Redesigning a minibinder against a MORN repeat protein

The target is a MORN repeat variant from Flavobacteriaceae, possibly a single domain of it: MKKLLLILVLILFNHISAQEIKEVEMCDLKFETNSDSTEMTVYKNEKLLSGKYKISGVFPGQYSLTEFINGKAEGKAETFYEGVRIREKYFINGLPNGLWIEYDDTGKTIMRKIPYSNGIFHGIAWSYGNDSETYYWYGRIVSKDEYEKYQKN

The starting design is an 82-residue minibinder: MVDVWEVALSFYAKVMSLKEGEEATLRVEFDDGVTLEVKAKKENGKVKLRVRTEGEGFRRALKVLQNIMDLFMSQPSEIEFS

Structure prediction before any mutation:
């Protein structure tokens, strides 16, 4: 009984410690994408970032919450301005992926959608101000008709 | 009205057309004296970006810089601040 309780406490303590958020300033970071564009890696003082970070921006009131695995952003990253989430980003193996969303300063109105696949624009982009869609096919802008044709193949 | 995404895309397109050793500079001055300067140089097949900001940031400068960094993180590049 006592040994089982101690084991459970140790497991919980290690879990809590593993979720600790580290703090850095963006201006102390180096961002490097390799020559074949398969990895983007983030360093501080020549050391890879690893774990969960609050990255303070170069401007007051801005920060991002991002997780790194061996210097490479992974999963959802969120940007805040004056306590309001203004951006959602997604990463796989250090590269942009999925639908990135930009909000207005209230965090309630979507202002822009930017679709990524493996670091490249791919999908339907949209901007509120122009109320227009842009169709990307593996980094190239195409017409709506071309986009729909390519999807069928 | 200046679109912070279009500013970043315009600079991105300019930089991506650079030949080896060529340079491009984006300089934007915002109200209240906030400035953003991004110097890009094509070197050894990579884009080297140096980012300098002065003044206390506003959302427009933040958005331009964020969009620039987002565009270049998928290209052979190095981004550093000064």
């Amino acid at each position: 009984m006592k040994k089982l309780l101690l084991i459970l406490v140790l497991i919980l303590f290690n879990h809590i410690s593993a979720q600790e958020i580290k703090e850095v300033e963006m201006c102390d970071l180096k961002f490097e994408t390799n020559s074949d564009s398969t990895e983007m890696t983030v360093y501080k003082n020549e050391k890879l970032l690893s774990g969960k970070y609050k990255i303070s921006g170069v401007f007051p009131g801005q920060y991002s919450l991002t997780e790194f695995i061996n210097g490479k952003a992974e999963g959802k990253a969120e940007t805040f301005y004056e306590g309001v989430r203004i951006r959602e980003k997604y990463f796989i193996n250090g590269l942009p992926n999925g639908l990135w969303i930009e909000y207005d300063d209230t965090g309630k109105t979507i202002m822009r959608k930017i679709p990524y696949s493996n670091g490249i624009f791919h999908g339907i982009a949209w901007s509120y101000g122009n109320d227009s869609e842009t169709y990307y096919w593996y980094g190239r802008i195409v017409s709506k008709d071309e986009y729909e044709k390519y999807q069928k193949n | 009205m200046v679109d912070v995404w279009e500013v970043a895309l315009s600079f991105y397109a300019k930089v991506m057309s650079l030949k080896e050793g060529e340079e491009a500079t984006l300089r934007v001055e915002f109200d209240d004296g906030v400035t953003l300067e991004v110097k890009a140089k094509k070197e050894n097949g990579k884009v080297k970006l140096r980012v300098r900001t002065e003044g206390e940031g506003f959302r427009r400068a933040l958005k331009v810089l964020q969009n620039i960094m987002d565009l270049f993180m998928s290209q052979p590049s190095e981004i550093e601040f000064s």

The binder's second helix lies across a target surface that mixes aromatic residues (Phe59, Tyr81, Trp100) with charged ones (Arg87, Glu102, Arg112). Its last strand pairs with the target strand running from Lys30 to Thr33. Every structure and outcome here is computed from modelled interfaces, not measured. Substitutions are always in the binder, and each design is compared with the best so far, called the working design.

Should Gln66 go to Glu and Asn67 to Tyr, recognition of the target is predicted to improve. Both helix residues originally hydrogen-bond to target Arg87. Glu66 turns to target Gln62, while the longer Tyr67 lies against target Glu102 and hydrogen-bonds to it and Arg112. Spreading the contacts may help, though neither substitution can be credited alone. Both are kept.

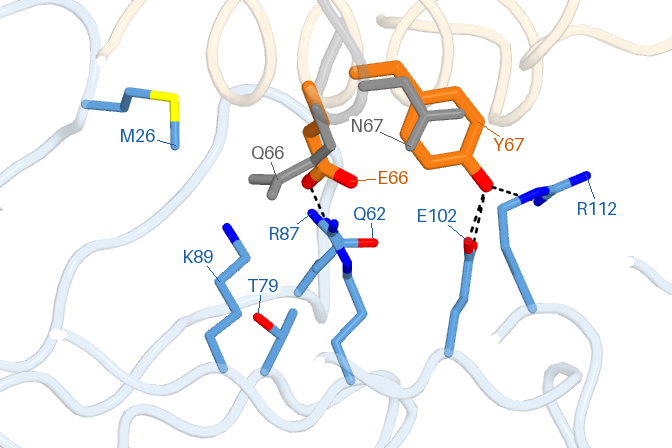
Gln66 to Glu and Asn67 to Tyr near target Gln62, Arg87, Glu102 and Arg112, with old side chains gray, new ones orange and target residues blue. In every panel, a dashed line is a polar contact in that particular model; the text counts only contacts that most of the models share.

Next come Phe58 to Gln and Ser77 to Ala, and predicted binding holds. Loop position 58 only grazes target Phe59 either way. Ala77 still hydrogen-bonds to target Thr33 through its backbone, suggesting that the serine hydroxyl is dispensable. The working design stays.

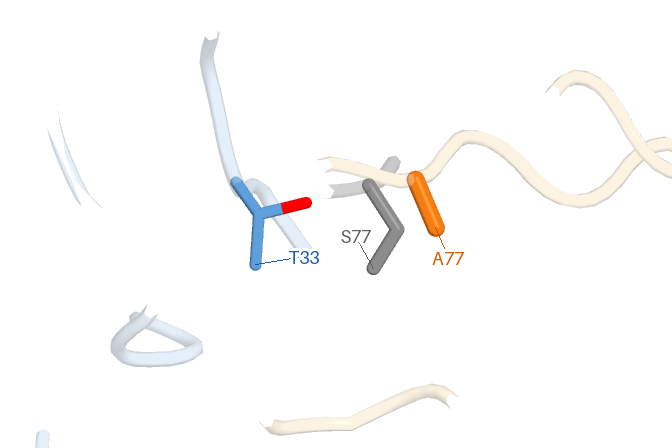
Ser77 to Ala beside target Thr33.

The variant with Gly57 to Leu and Leu71 to Trp is judged worse in predicted binding. Leu57 gains little contact, and Trp71 rests on target Phe121 as leucine did, while binder Met73 and Pro76 lose packing. The extra bulk may unsettle the fit, and both are dropped.

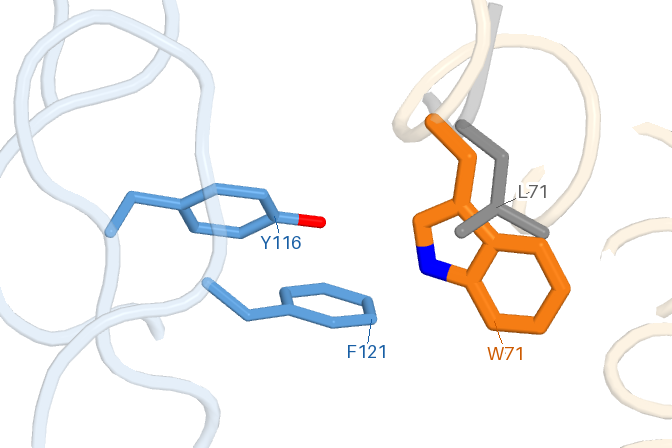
Leu71 to Trp near target Tyr116 and Phe121.

With Met69 to Ile and Asp70 to Phe, recognition is expected to deteriorate sharply. Met69 had packed against target Met26 and Phe31, and Asp70 had formed salt bridges with target Arg87 and Lys89. The variant cannot be placed reliably, so its contacts are unknown. Losing either methionine's reach or the negative charge could be responsible, and neither substitution is kept.

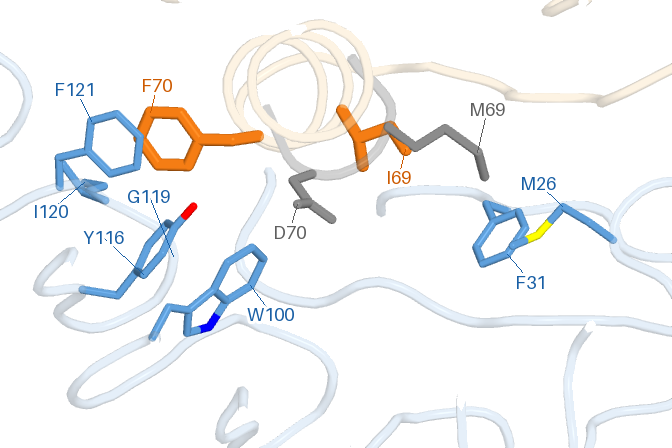
Met69 to Ile and Asp70 to Phe, with target Met26, Phe31, Trp100 and Phe121.

For Glu56 to Asp, Glu66 to Asp and Gln75 to Val, the prediction is that binding improves. Asp66 keeps the hydrogen bond to target Gln62 with a shorter side chain, and the two loop positions remain peripheral. Binder Thr53 and Ala61 now pack on target Phe59, and binder Leu62 on target Tyr81, perhaps reflecting a snugger seat at that end. All three enter the working design.

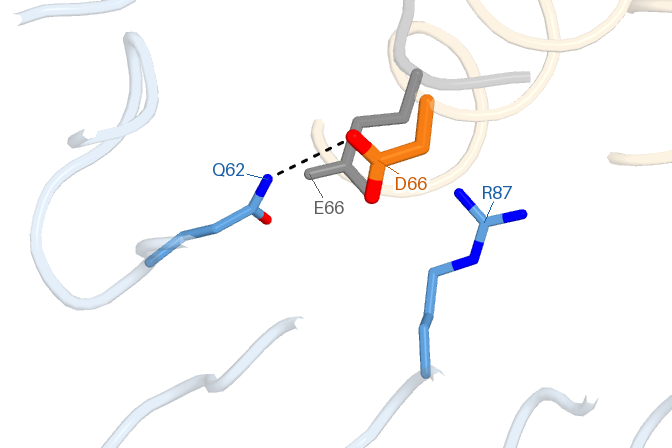
Glu66 to Asp near target Gln62 and Arg87.

The design carrying Thr35 to Ile and Glu80 to Thr is judged better in modelled binding. Position 35 has no lasting target contact, and Thr80 still lies against target Lys30 but gives up a salt bridge. The contacts do not explain the gain, although both new residues are beta-branched and may stabilize their strands. Both are carried forward.

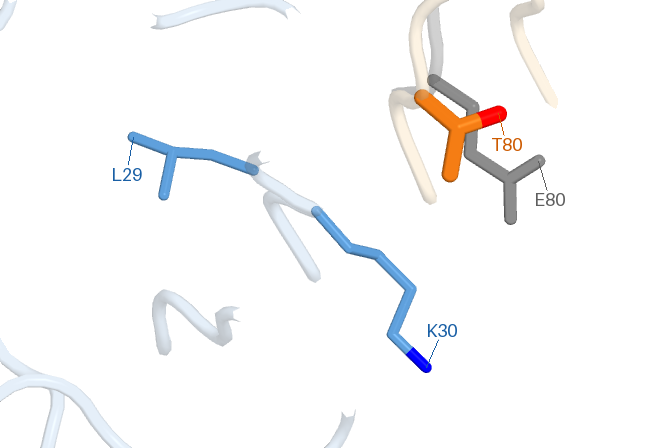
Glu80 to Thr beside target Leu29 and Lys30.

Should Ser77 and Ile79 both become Val, predicted recognition falls steeply. Their backbone hydrogen bonds to target Thr33 and Phe31 survive, but binder Met73 loses its own bond to Thr33, and binder Pro76 leaves target Ser35. Branching at 77 or a shorter side chain at 79 may shift the strand's seating. Both are discarded.

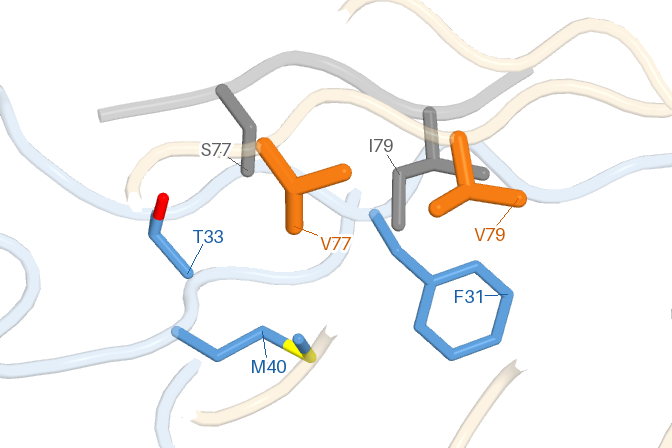
Ser77 to Val and Ile79 to Val, with target Phe31, Thr33 and Met40.

Asp70 to Lys and Phe81 to Asn follow, and predicted binding worsens greatly, with no dependable binding geometry. Lysine would put a positive charge where aspartate paired with target Arg87. Asparagine would replace a ring nestled against target Met26, Cys27, Phe31 and Val58. Either could be damaging, and the working design stands.

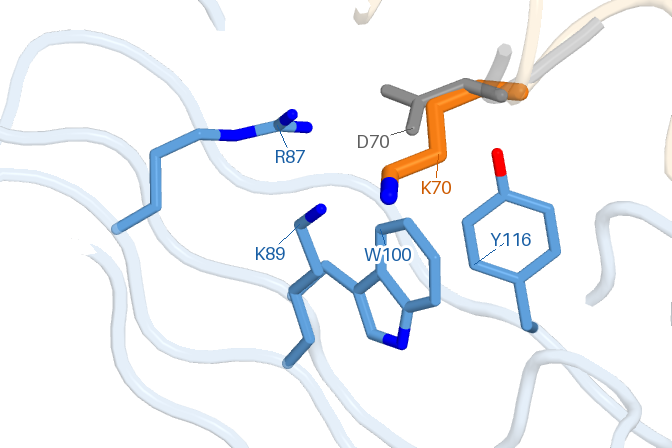
Asp70 to Lys near target Arg87, Lys89 and Trp100, with the variant laid onto the earlier design's pose.

The variant with Phe58 to Asn and Leu62 to Met comes out better in computed binding. Position 58 has no regular target partner before or after. Met62 meets the same target residues as leucine (Phe59, Gln62 and Tyr81), and its flexible chain may fit them more easily. Binder Arg59 also gains a hydrogen bond to target Gln62, and binder Met69 regains target Met26. Both substitutions are adopted.

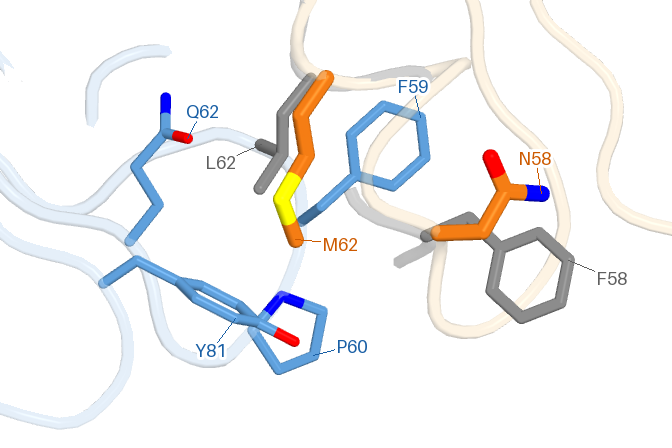
Leu62 to Met and Phe58 to Asn, with target Phe59, Pro60, Gln62 and Tyr81.

If Thr53 goes to Met, Asp56 to Lys and Ser74 to Gly, recognition is expected to decline. Positions 53 and 56 keep much the same contacts. Ser74, however, had hydrogen-bonded to target Ser37 and the backbone of Gly119, and glycine merely brushes them. That lost anchor is a plausible cause, and none of the three is retained.

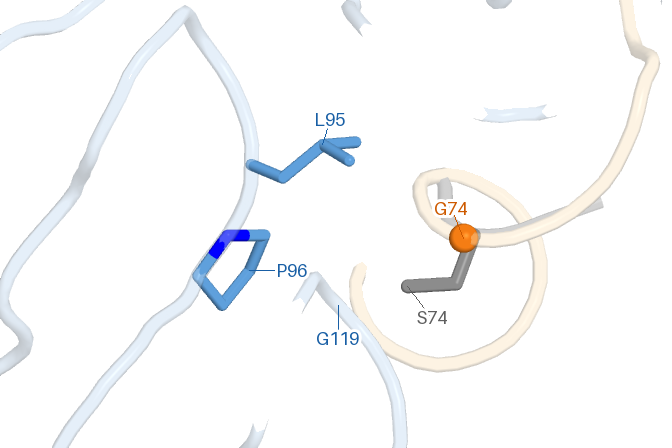
Ser74 to Gly near target Leu95, Pro96 and Gly119.

With Asp66 to Glu and Tyr67 to Ala, modelled binding holds. Glu66 keeps the bond to target Gln62, but lacks the salt bridge that Asp66 now makes with target Arg87 and sits near the like-charged Glu102. Ala67 loses all of tyrosine's contacts, which evidently count for less than their appearance suggests. The working design is unchanged.

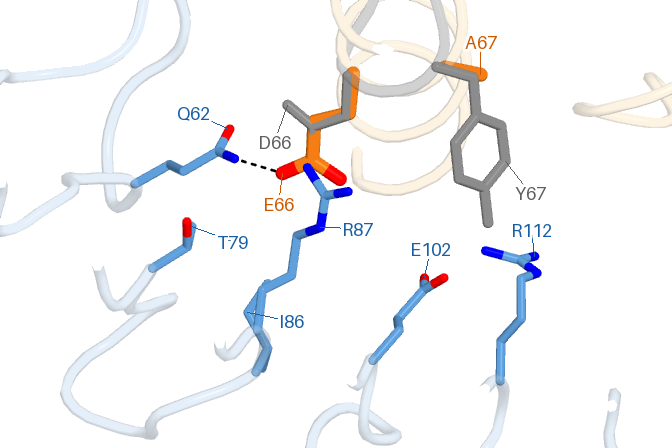
Asp66 to Glu and Tyr67 to Ala, with target Gln62, Arg87, Glu102 and Arg112.

The design with Trp5 to Asp and Pro76 to Leu is judged far worse in predicted binding. Asp5 gains a salt bridge to target Arg112, and Leu76 packs on target Met40 where proline had met Ser35. Yet binder Lys46 loses its salt bridge to target Glu32, and binder Tyr67 leaves target Glu102. The new contacts may come at the price of a shifted interface, and both substitutions are set aside.

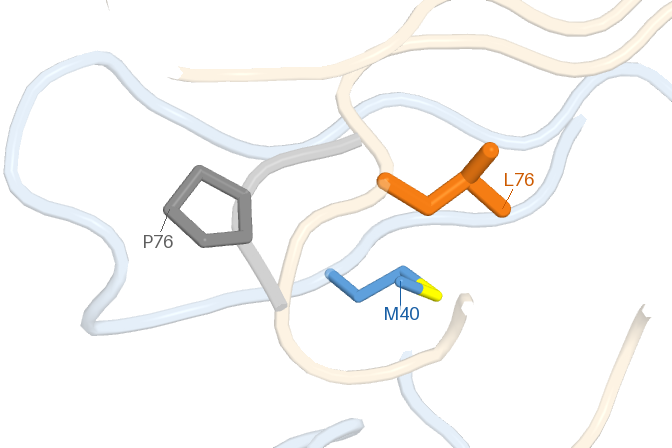
Pro76 to Leu beside target Met40, with the old binder laid onto the new pose.

Should Gly57 become Trp and Arg59 become Tyr, predicted recognition deteriorates markedly. Trp57 gains packing on target Phe59, Pro60 and Tyr81. Tyr59, though, gives up arginine's salt bridge to target Asp105, hydrogen bond to Gln62 and packing on Tyr81. The added aromatic surface apparently cannot offset losing these, or the glycine's flexibility. Neither is kept.

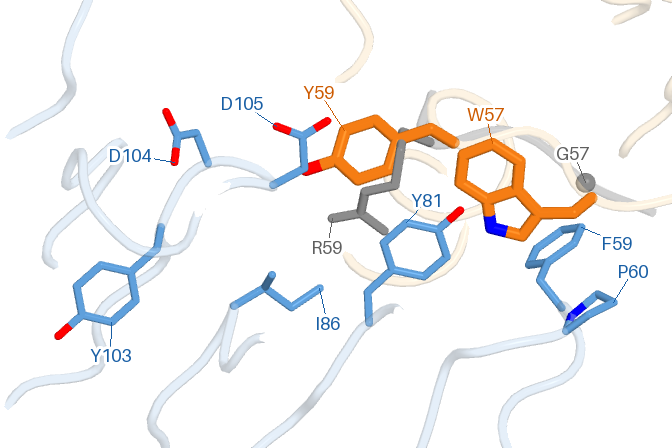
Arg59 to Tyr and Gly57 to Trp, with target Phe59, Pro60, Tyr81 and Asp105.

For Asp66 to Arg and Pro76 to Ile, computed binding worsens greatly, and the binder sits differently. Arg66 still hydrogen-bonds to target Gln62, but brings a positive charge close to target Arg87, formerly a salt-bridge partner. Ile76 loses proline's contact with target Ser35. Repulsion and a less constrained loop could both contribute, and the pair is dropped.

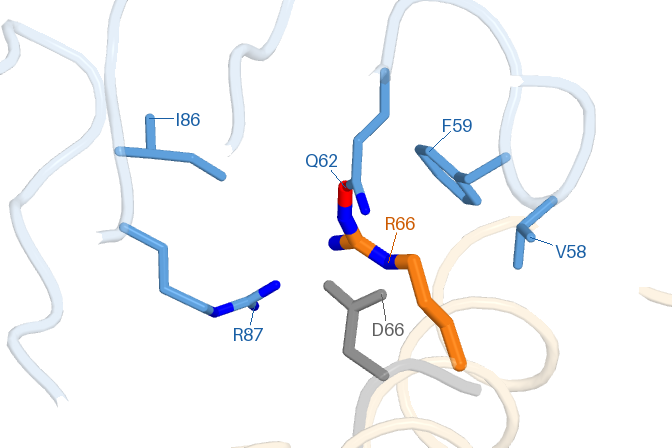
Asp66 to Arg near target Phe59, Gln62 and Arg87.

The variant with Asp70 to Glu and Pro76 to Arg is judged worse in modelled binding. The longer Glu70 trades target Arg87 for Lys89 and reaches Tyr116 and Phe121, while Arg76 lies along target Asn34 and Ser35. Binder Arg59 and Asp66 both lose their bonds to target Gln62. Side-chain length at 70 or proline's rigidity may matter, and the working design stays.

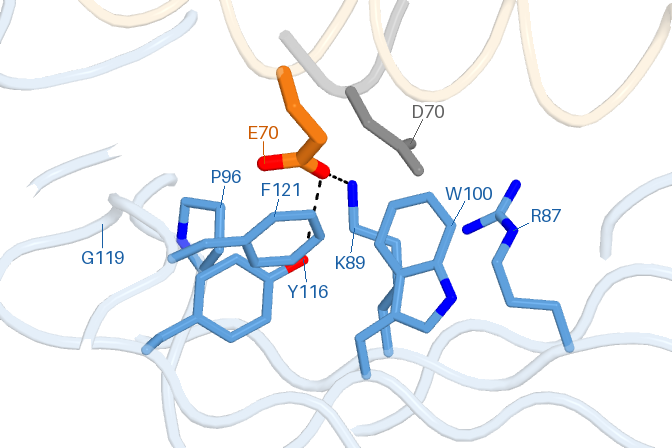
Asp70 to Glu, with target Arg87, Lys89, Trp100, Tyr116 and Phe121.

Should Asp56 go to Glu and Tyr67 to Phe, recognition is predicted to continue essentially unaltered. Position 56 remains peripheral. Phe67 packs on target Glu102 but has no hydroxyl to bond with it or Arg112, again suggesting that those bonds add little. Neither is carried forward.

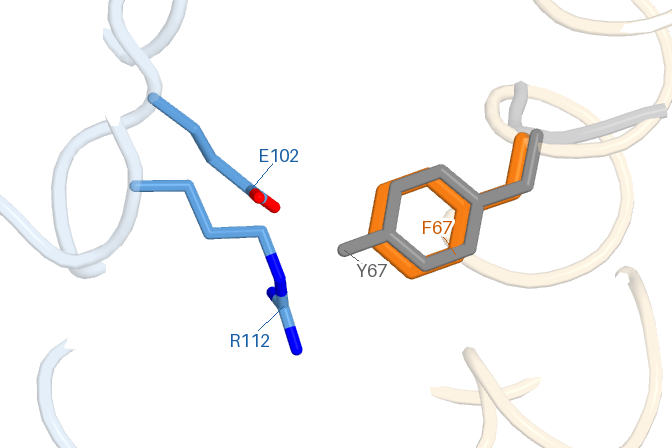
Tyr67 to Phe near target Glu102 and Arg112.

With Gly57 to Ile and Thr80 to Trp, predicted binding worsens sharply. Ile57 packs on target Phe59, but binder Val34 and Ala61 lose that ring, and Trp80 loses threonine's contact with target Lys30. A bulky residue at 57 may displace its neighbors or strain the loop, though Trp80 could share the blame. Both are discarded.

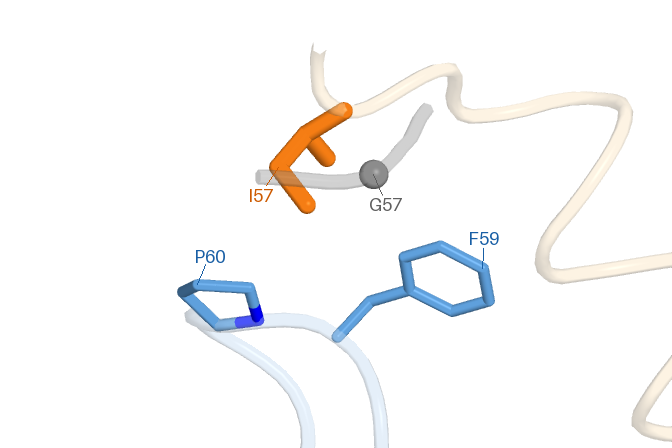
Gly57 to Ile beside target Phe59 and Pro60.

The best design overall, predicted to bind far better than the start and with a confidently modelled interface, carries Ile35, Asp56, Asn58, Met62, Asp66, Tyr67, Val75 and Thr80: MVDVWEVALSFYAKVMSLKEGEEATLRVEFDDGVILEVKAKKENGKVKLRVRTEGDGNRRAMKVLDYIMDLFMSVPSEITFS

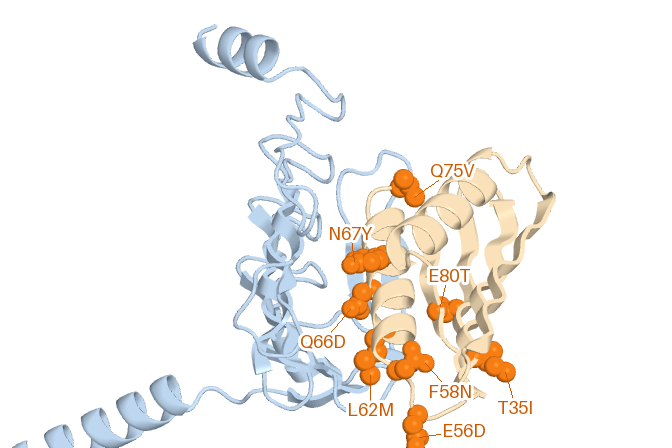
The final complex, with the target pale blue, the binder pale orange and side chains that differ from the start as orange spheres.

Because substitutions came in groups, the preferences at single positions are inferences. Along the binder's helix, the predictions favor Arg59 opposite target Asp105, an acidic residue at 66 and a short aspartate at 70 near target Arg87. They favor flexible hydrophobic side chains between these: Met62 against target Phe59 and Tyr81, Met69 against Met26 and Phe31, and Met73 against Met40, Phe91 and Pro96. Beyond the helix, they favor binder Ser74 and Pro76 in the loop, a small residue at 77 with Ile79 in the paired strand, and Phe81 on the target's hydrophobic patch around Met26.

Binder positions 58 and 67 appear tolerant. The predictions disfavor positive charges facing target Arg87, bulky replacements for binder Gly57, loss of binder Pro76, and new contacts gained by disturbing those already in place.